Side-chain replacements in a minibinder against an Amycolatopsis HEPN domain protein

The target was a SAV-6107-like HEPN domain-containing protein from Amycolatopsis, possibly just one domain of it. Its site was a mostly helical surface, mixing histidines and aliphatic side chains with acidic residues.

Target sequence: MTSVLTDNLGNTRPVPRPRPRPVTSDTLAELARLAALAELARRSSPSLMHHAILAGTSPATVAAAAQVDVAEAHIRWHEWADTAVGRDEYLRVHTAFAEAVVARHDALEEDL

Starting binder, 63 residues: MSRRTRRLIRILARFLREYARRRGGISDDEAREYVAIFRAVAGIDDLTEEEILEEVKRLLAAQ

In silico complex, binder last:
């Protein structure tokens, strides 16, 4: 490992490291892969919320698992559900979310 | 109109604003459906569905 060099006029770096840290391209590829995984997870969660709620899991529990507020979970689910599910399932889950959002806000009102 | 009803209408309007923003709009039928569900679930009885929808539209227009 070569010692650290001091910049004379800001950005002058004439001495390369002997064993360079993996090139920034490798680091950028890893960041891109992680971002793609995060996006896939975000896009997949509404269908998982939907089926969990139909199976009996409360919307509050589903939102907690997704690490979002129940109102945000409701919006994410609805954005997907509008075109993806049949009318009966849509209304059941929509109503369940609405109940949980109302209950959450009623609880917050008691705390002022 | 009660304080609770006013607060819940603001929450509903925020939901509809965010949904419309993500979708590029919201139809009257979609908005009415949300109003009907929220009114029933919340037990709001001091306003009709149409009165709630009008208040929501007014709040959305104030944006």
């Amino acid at each position: 490992m070569t010692s650290v060099l001091t910049d004379n006029l800001g950005n002058t770096r004439p001495v390369p490291r002997p064993r360079p840290r993996p090139v920034t391209s490798d680091t950028l590829a890893e960041l891109a892969r992680l971002a793609a995984l995060a996006e896939l997870a975000r896009r997949s969660s509404p269908s998982l919320m939907h089926h969990a709620i139909l199976a009996g899991t409360s919307p509050a529990t589903v939102a907690a698992a997704a690490q979002v507020d129940v109102a945000e979970a409701h919006i994410r689910w609805h954005e997907w559900a509008d075109t993806a599910v049949g009318r009966d399932e849509y209304l059941r889950v929509h109503t369940a979310f609405a109940e949980a959002v109302v209950a959450r806000h009623d609880a917050l009102e008691e705390d002022l | 109109m009660s304080r609770r009803t006013r607060r819940l209408i603001r929450i509903l309007a925020r939901f509809l604003r965010e949904y419309a923003r993500r979708r590029g709009g919201i139809s009257d039928d979609e908005a009415r459906e949300y109003v009907a569900i929220f009114r029933a679930v919340a037990g709001i009885d001091d306003l009709t569905e149409e009165e709630i929808l009008e208040e929501v539209k007014r709040l959305l227009a104030a944006q």

The binder met this surface with its first and second helices. All structures and effects described here were computed by structure prediction, and none was measured. Each mutant was built on and compared with the working design, meaning the best one so far.

The first mutant was Glu33→Tyr, in the binder's second helix. The glutamate had formed a salt bridge with target Arg87 and lain against target Tyr90, hydrogen bonding to it. Predicted affinity was lower. The mutant could not be placed reliably on the target, but losing the charge that paired with Arg87 was a plausible cost.

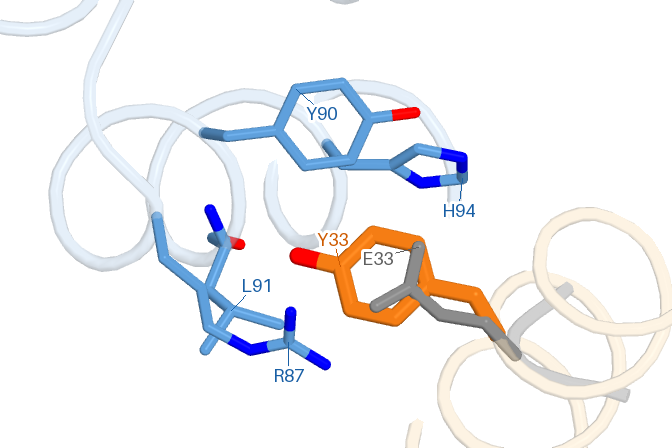
Glu33→Tyr, with the old side chain in gray, the new one in orange, and target Arg87, Tyr90, Leu91 and His94 in blue. The close-ups each come from a single predicted structure, whose polar contacts are dashed; the discussion ignores those that don't recur across predictions.

Ile37→Leu and Ala42→Phe came together on the same helix, where Ile37 had touched target His94 and Ala42 target Val102. The pair was computed to be unfavorable, and the binding geometry was uncertain. A phenyl ring may have been too large for a methyl group's place, though neither replacement could be singled out.

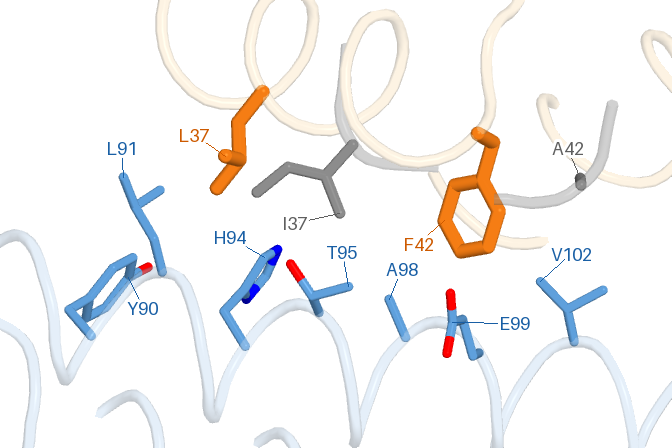
Ile37→Leu and Ala42→Phe, with target residues including His94, Ala98 and Val102.

Glu33→Trp with Ala42→Leu changed the binder's partners for target Arg87 and Tyr90 and for target Val102, respectively. Predicted binding was much weaker. No dependable arrangement emerged, so the lost charge and the added bulk at either position all remained possible causes.

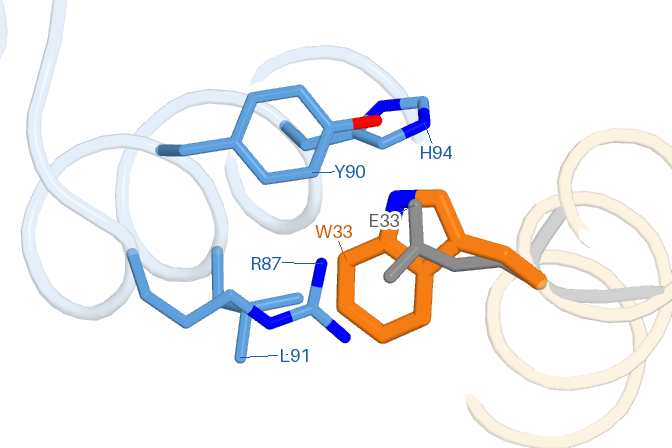
Glu33→Trp laid onto the earlier design's pose, beside target Arg87, Tyr90 and His94.

Arg4→Leu, in the binder's first helix, replaced an arginine that had formed a salt bridge with target Asp106. Predicted affinity decreased sharply. The new contacts could not be trusted, but leucine cannot pair with a carboxylate, which suggested that charge attraction helped hold this end of the starting binder.

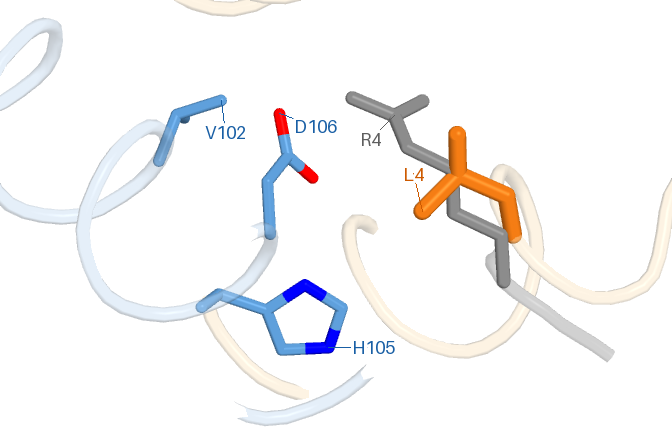
Arg4→Leu near target Val102, His105 and Asp106.

Ile44→Val shortened a binder loop residue that had no consistent contact with the target. Predicted affinity was much higher, and this became the working design. Val44 made no lasting contact either. Elsewhere, binder Arg10 gained a salt bridge with target Glu109, and binder Phe15 reached target Ala71 and Val101. The bridges from binder Arg4 and Arg23 to target Asp106 and Asp82 disappeared, as did the packing of binder Arg22 against target Glu79. The smaller residue may have let the helices settle differently, but its own contacts explained nothing.

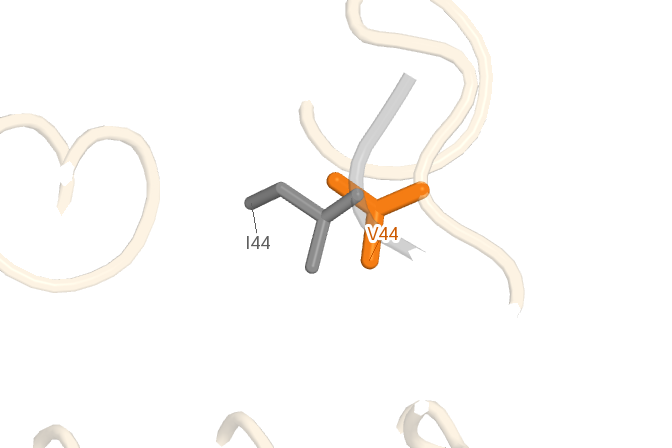
Ile44→Val, with no target residue close enough to be drawn.

The next mutant combined Tyr19→Phe and Ile37→Gln. Tyr19, on the first helix, had rested against target Ile75 and His78, and Ile37 against target His94. The pair was predicted to destabilize the complex greatly and gave no reliable structure. Removing the hydroxyl or putting a polar amide at a packing position could have been responsible.

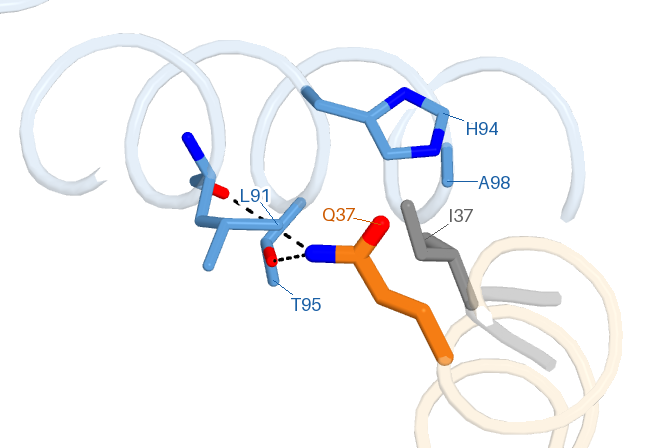
Ile37→Gln beside target Leu91, His94, Thr95 and Ala98.

Phe15→Tyr was paired with Ile37→Asn. The first-helix phenylalanine had sat among target Ala71, His74, Ile75 and Val101, while Ile37 met target His94. Predicted binding was far weaker, with the binder's placement unresolved. Both replacements added polar groups to nonpolar side chains, and these may have been costly to bury.

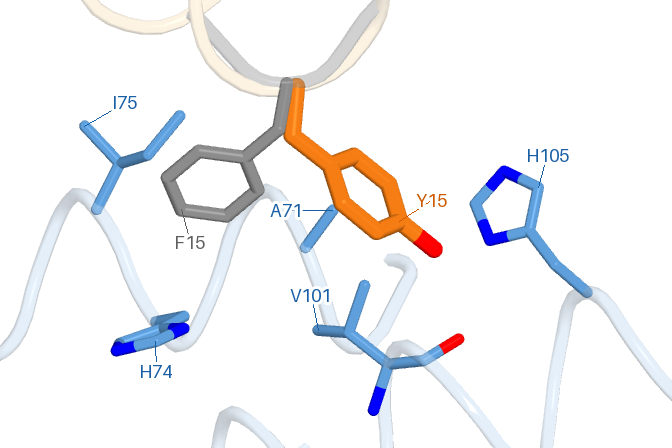
Phe15→Tyr laid onto the earlier design's pose, among target Ala71, His74, Ile75 and Val101.

Arg7→Tyr and Arg10→Pro both fell in the first helix. Arg7 had paired with target Asp106 and touched target Glu109, and Arg10 had paired with Glu109. The mutant was computed to be strongly unfavorable. There was no trustworthy geometry to inspect, but two positive charges were gone from beside an acidic patch, and proline could also have disrupted the helix.

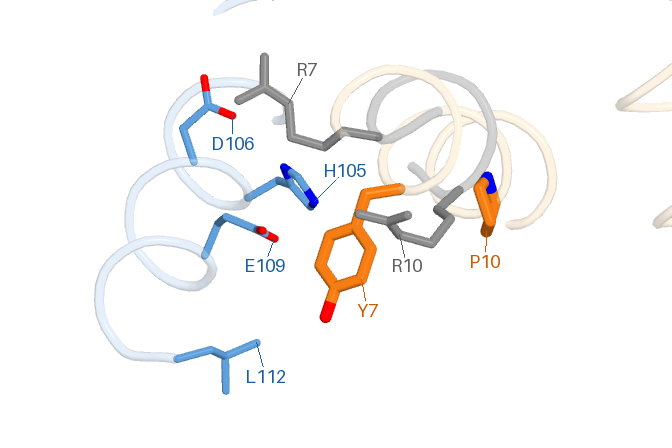
Arg7→Tyr and Arg10→Pro near target His105, Asp106, Glu109 and Leu112.

Tyr34→His came with Ile37→Leu in the second helix. Tyr34 had contacted target His74, His78 and His94, hydrogen bonding to His78, and Ile37 had shared His94. Predicted affinity was much lower. The binder shifted: its His34 retained only target His78, hydrogen bond included, and its Leu37 moved to target Asp82 and Tyr90. Binder Phe15 traded target Ala71 for His78 and His94, and binder Arg7 and Arg10 lost their salt bridges. The smaller ring may have anchored the helix less well, though its effect was not isolated.

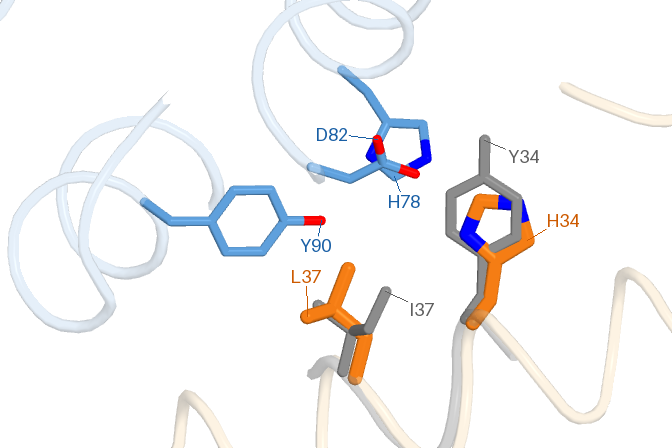
Tyr34→His and Ile37→Leu, with the old binder laid onto the new pose, near target His78, Asp82 and Tyr90.

Arg10→Lys and Ile37→Val altered the binder's salt-bridge partner for target Glu109 and its packing partner for target His94. Predicted affinity decreased greatly. Val37 still touched His94, but Lys10 held no persistent contact, and binder Arg7 lost its bridge to target Asp106. Lysine may have lacked the reach and hydrogen-bonding geometry of arginine, although the smaller valine could also have contributed.

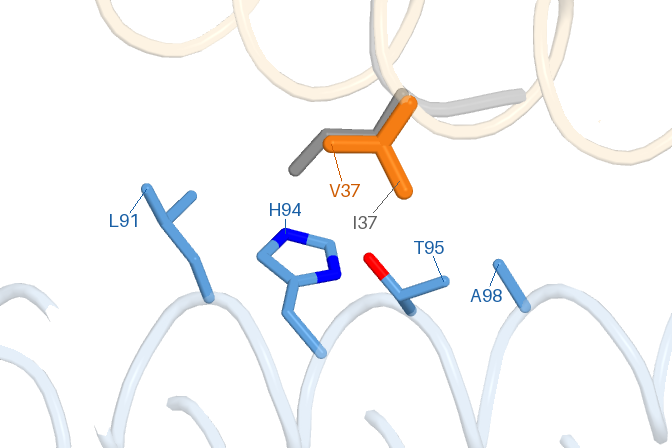
Ile37→Val beside target Leu91, His94, Thr95 and Ala98.

Ile11→Val and Glu18→Gln changed first-helix residues that had touched target His105 and Ile75, respectively. Predicted binding was stronger, and both joined Val44 in the working design. Those contacts remained, and Gln18 added hydrogen bonds to target Asp69 and Glu72. Binder Glu33 gained a hydrogen bond to target His94, while binder Tyr19 left target His78. An amide can donate hydrogen bonds to acids that would repel glutamate, a reasonable explanation, but the credit belonged to the pair.

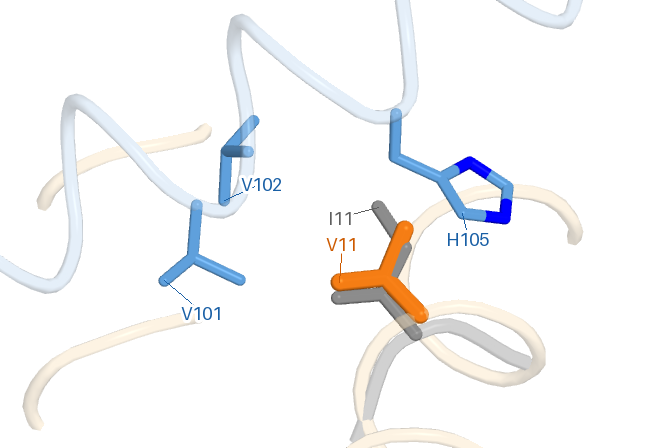
Ile11→Val near target Val101, Val102 and His105.

Arg22→Tyr replaced a first-helix arginine that had lain along target Glu72, Ile75, Arg76 and Glu79, bridging to both glutamates. It was predicted to destabilize the complex severely, and its contacts could not be assigned. The salt bridges had probably been worth more than any relief from repulsion by target Arg76.

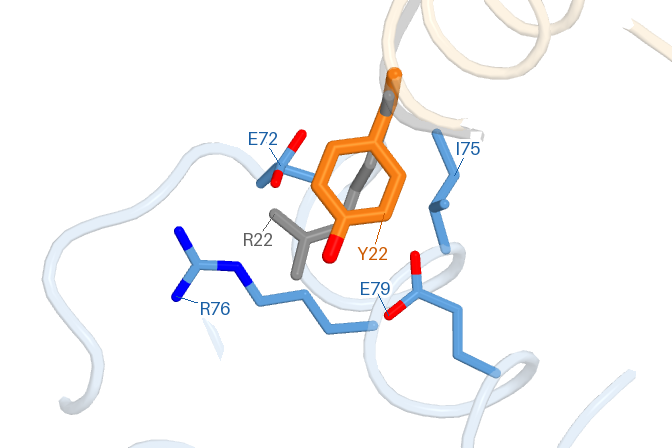
Arg22→Tyr laid onto the earlier design's pose, with target Glu72, Ile75, Arg76 and Glu79.

Phe15→Tyr was then combined with Val41→Phe. Phe15 had contacted target Ala71, His74, Ile75 and Val101, and second-helix Val41 had met target Ala98 and Glu99. Predicted affinity was far lower, with no clear binding mode. A buried hydroxyl or an oversized ring could have explained it. Both Tyr15 mutants fared poorly, but each carried a second replacement.

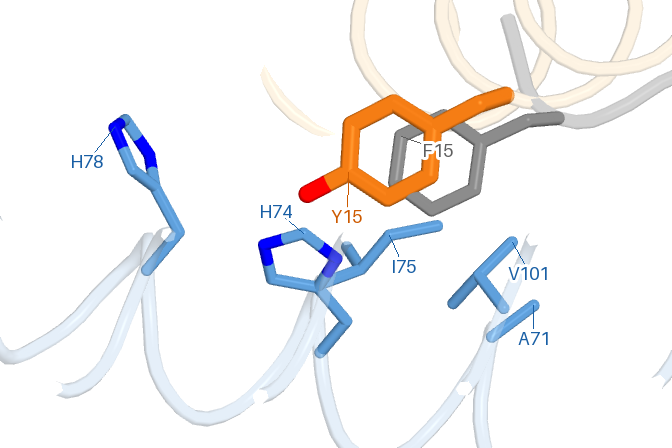
Phe15→Tyr among target Ala71, His74, Ile75, His78 and Val101.

Phe38→Trp enlarged a second-helix ring that had nestled against target His74, Ala98, Val101 and Val102. Predicted affinity was essentially unchanged, and Phe38 stayed. Trp38 kept all but His74 and hydrogen bonded to target His94 as the binder shifted. Binder Arg4, Arg7 and Leu8 gained contacts with target Asp106, His105 and Val102, respectively, while binder Arg10 lost target Glu109 and binder Phe15 lost target Ala71 and Ile75. The gains and losses apparently cancelled.

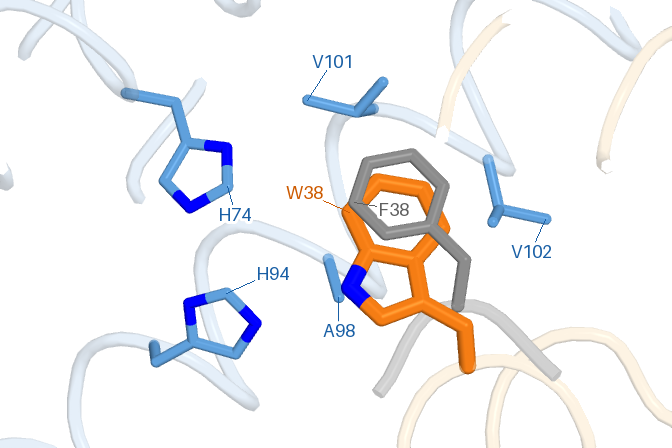
Phe38→Trp with target His74, His94, Ala98, Val101 and Val102.

Glu33→Leu replaced a binder side chain that had leaned on target Tyr90 and hydrogen bonded to it and to target His94. Predicted binding was much weaker, and the complex was too uncertain to interpret. Together with the tyrosine and tryptophan mutants, this suggested that the position needed its carboxylate more than extra nonpolar surface.

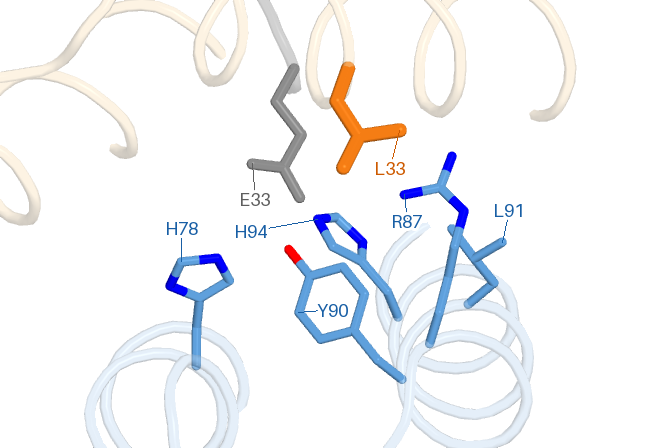
Glu33→Leu with target residues including Arg87, Tyr90 and His94.

Ile37→Leu and Val41→Thr changed binder residues a turn apart, the former touching target His94 and the latter target Ala98 and Glu99. The combination was computed to be highly unfavorable and could not be positioned with confidence. Threonine is close to valine in shape, so its polarity was one possible cause.

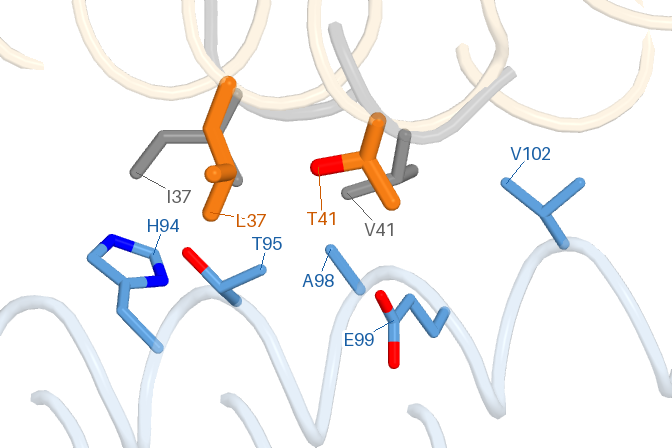
Val41→Thr and Ile37→Leu laid onto the earlier design's pose, near target His94, Ala98 and Glu99.

Ile37→Leu was also made alone, at the binder position facing target His94. Predicted affinity was about the same, so Ile37 was retained. Leu37 touched target His94, Thr95 and Ala98, perhaps offsetting the packing that binder Glu33 lost with target Tyr90 and binder Tyr34 with target His74. This pointed to Thr41 as the source of the preceding loss, at least alongside leucine. It also cast suspicion on binder Phe42 and His34 in the earlier pairs, though their backgrounds differed.

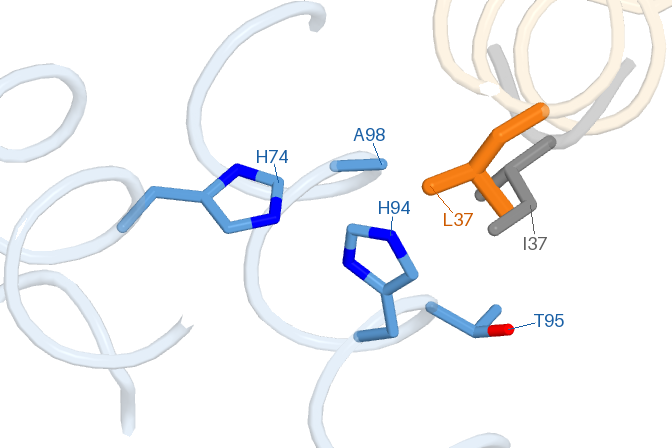
Ile37→Leu beside target His74, His94, Thr95 and Ala98.

Phe38→Tyr added a hydroxyl to the binder ring that contacted target His74, Ala98, Val101 and Val102. Predicted affinity decreased. Tyr38 kept those neighbors and hydrogen bonded to His74, but binder Phe15 lost target Val101, and binder Glu33 no longer packed against target Tyr90. Since tryptophan had been tolerated, accommodating a hydroxyl at the ring tip was a likelier cost than size alone.

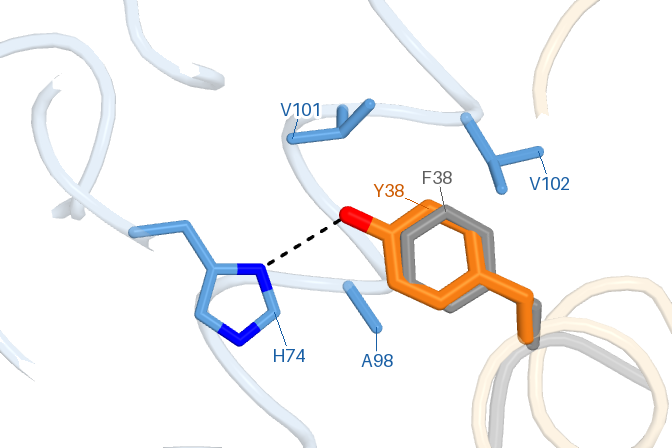
Phe38→Tyr among target His74, Ala98, Val101 and Val102.

The best design overall carried Ile44→Val, Ile11→Val and Glu18→Gln. Its interface was modelled with confidence, and its predicted binding was much stronger than that of the starting binder.

Final sequence: MSRRTRRLIRVLARFLRQYARRRGGISDDEAREYVAIFRAVAGVDDLTEEEILEEVKRLLAAQ

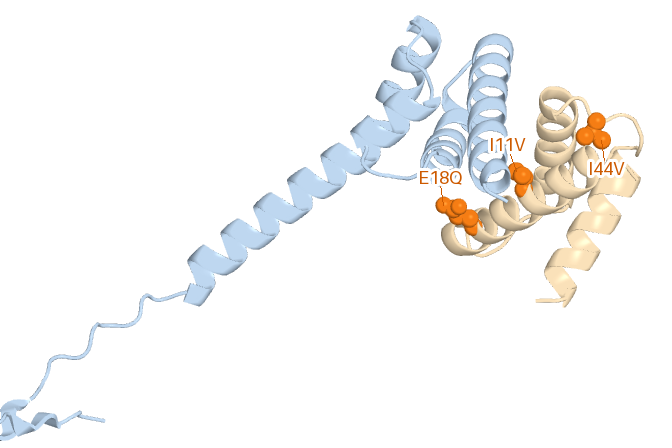
The whole final complex, with the target in pale blue, the binder in pale orange, and side chains that differ from the start as orange spheres.

The predictions favored a largely nonpolar center. Binder Phe15 covered target Ala71, His74, Ile75 and Val101, while phenylalanine or tryptophan at binder position 38 covered target Ala98, Val101 and Val102. Beside them, the binder did best with Tyr34 among the target's histidines, isoleucine or leucine at 37, and small nonpolar residues at 41 and 42.

Around that center, they favored binder arginines at 7, 10 and 22, facing target Asp106, Glu109 and the Glu72 and Glu79 pair, and binder Glu33 for hydrogen bonds to target Tyr90 and His94. Neutral Gln18 on the binder, near target Asp69 and Glu72, was favored together with Val11, and the binder's loop preferred Val44 despite lying off the interface.

The changes they argued against were removing those charges, adding hydroxyls or amides to the nonpolar center, and adding bulk at binder positions 41 and 42, with the caution that several of these were seen only in paired replacements.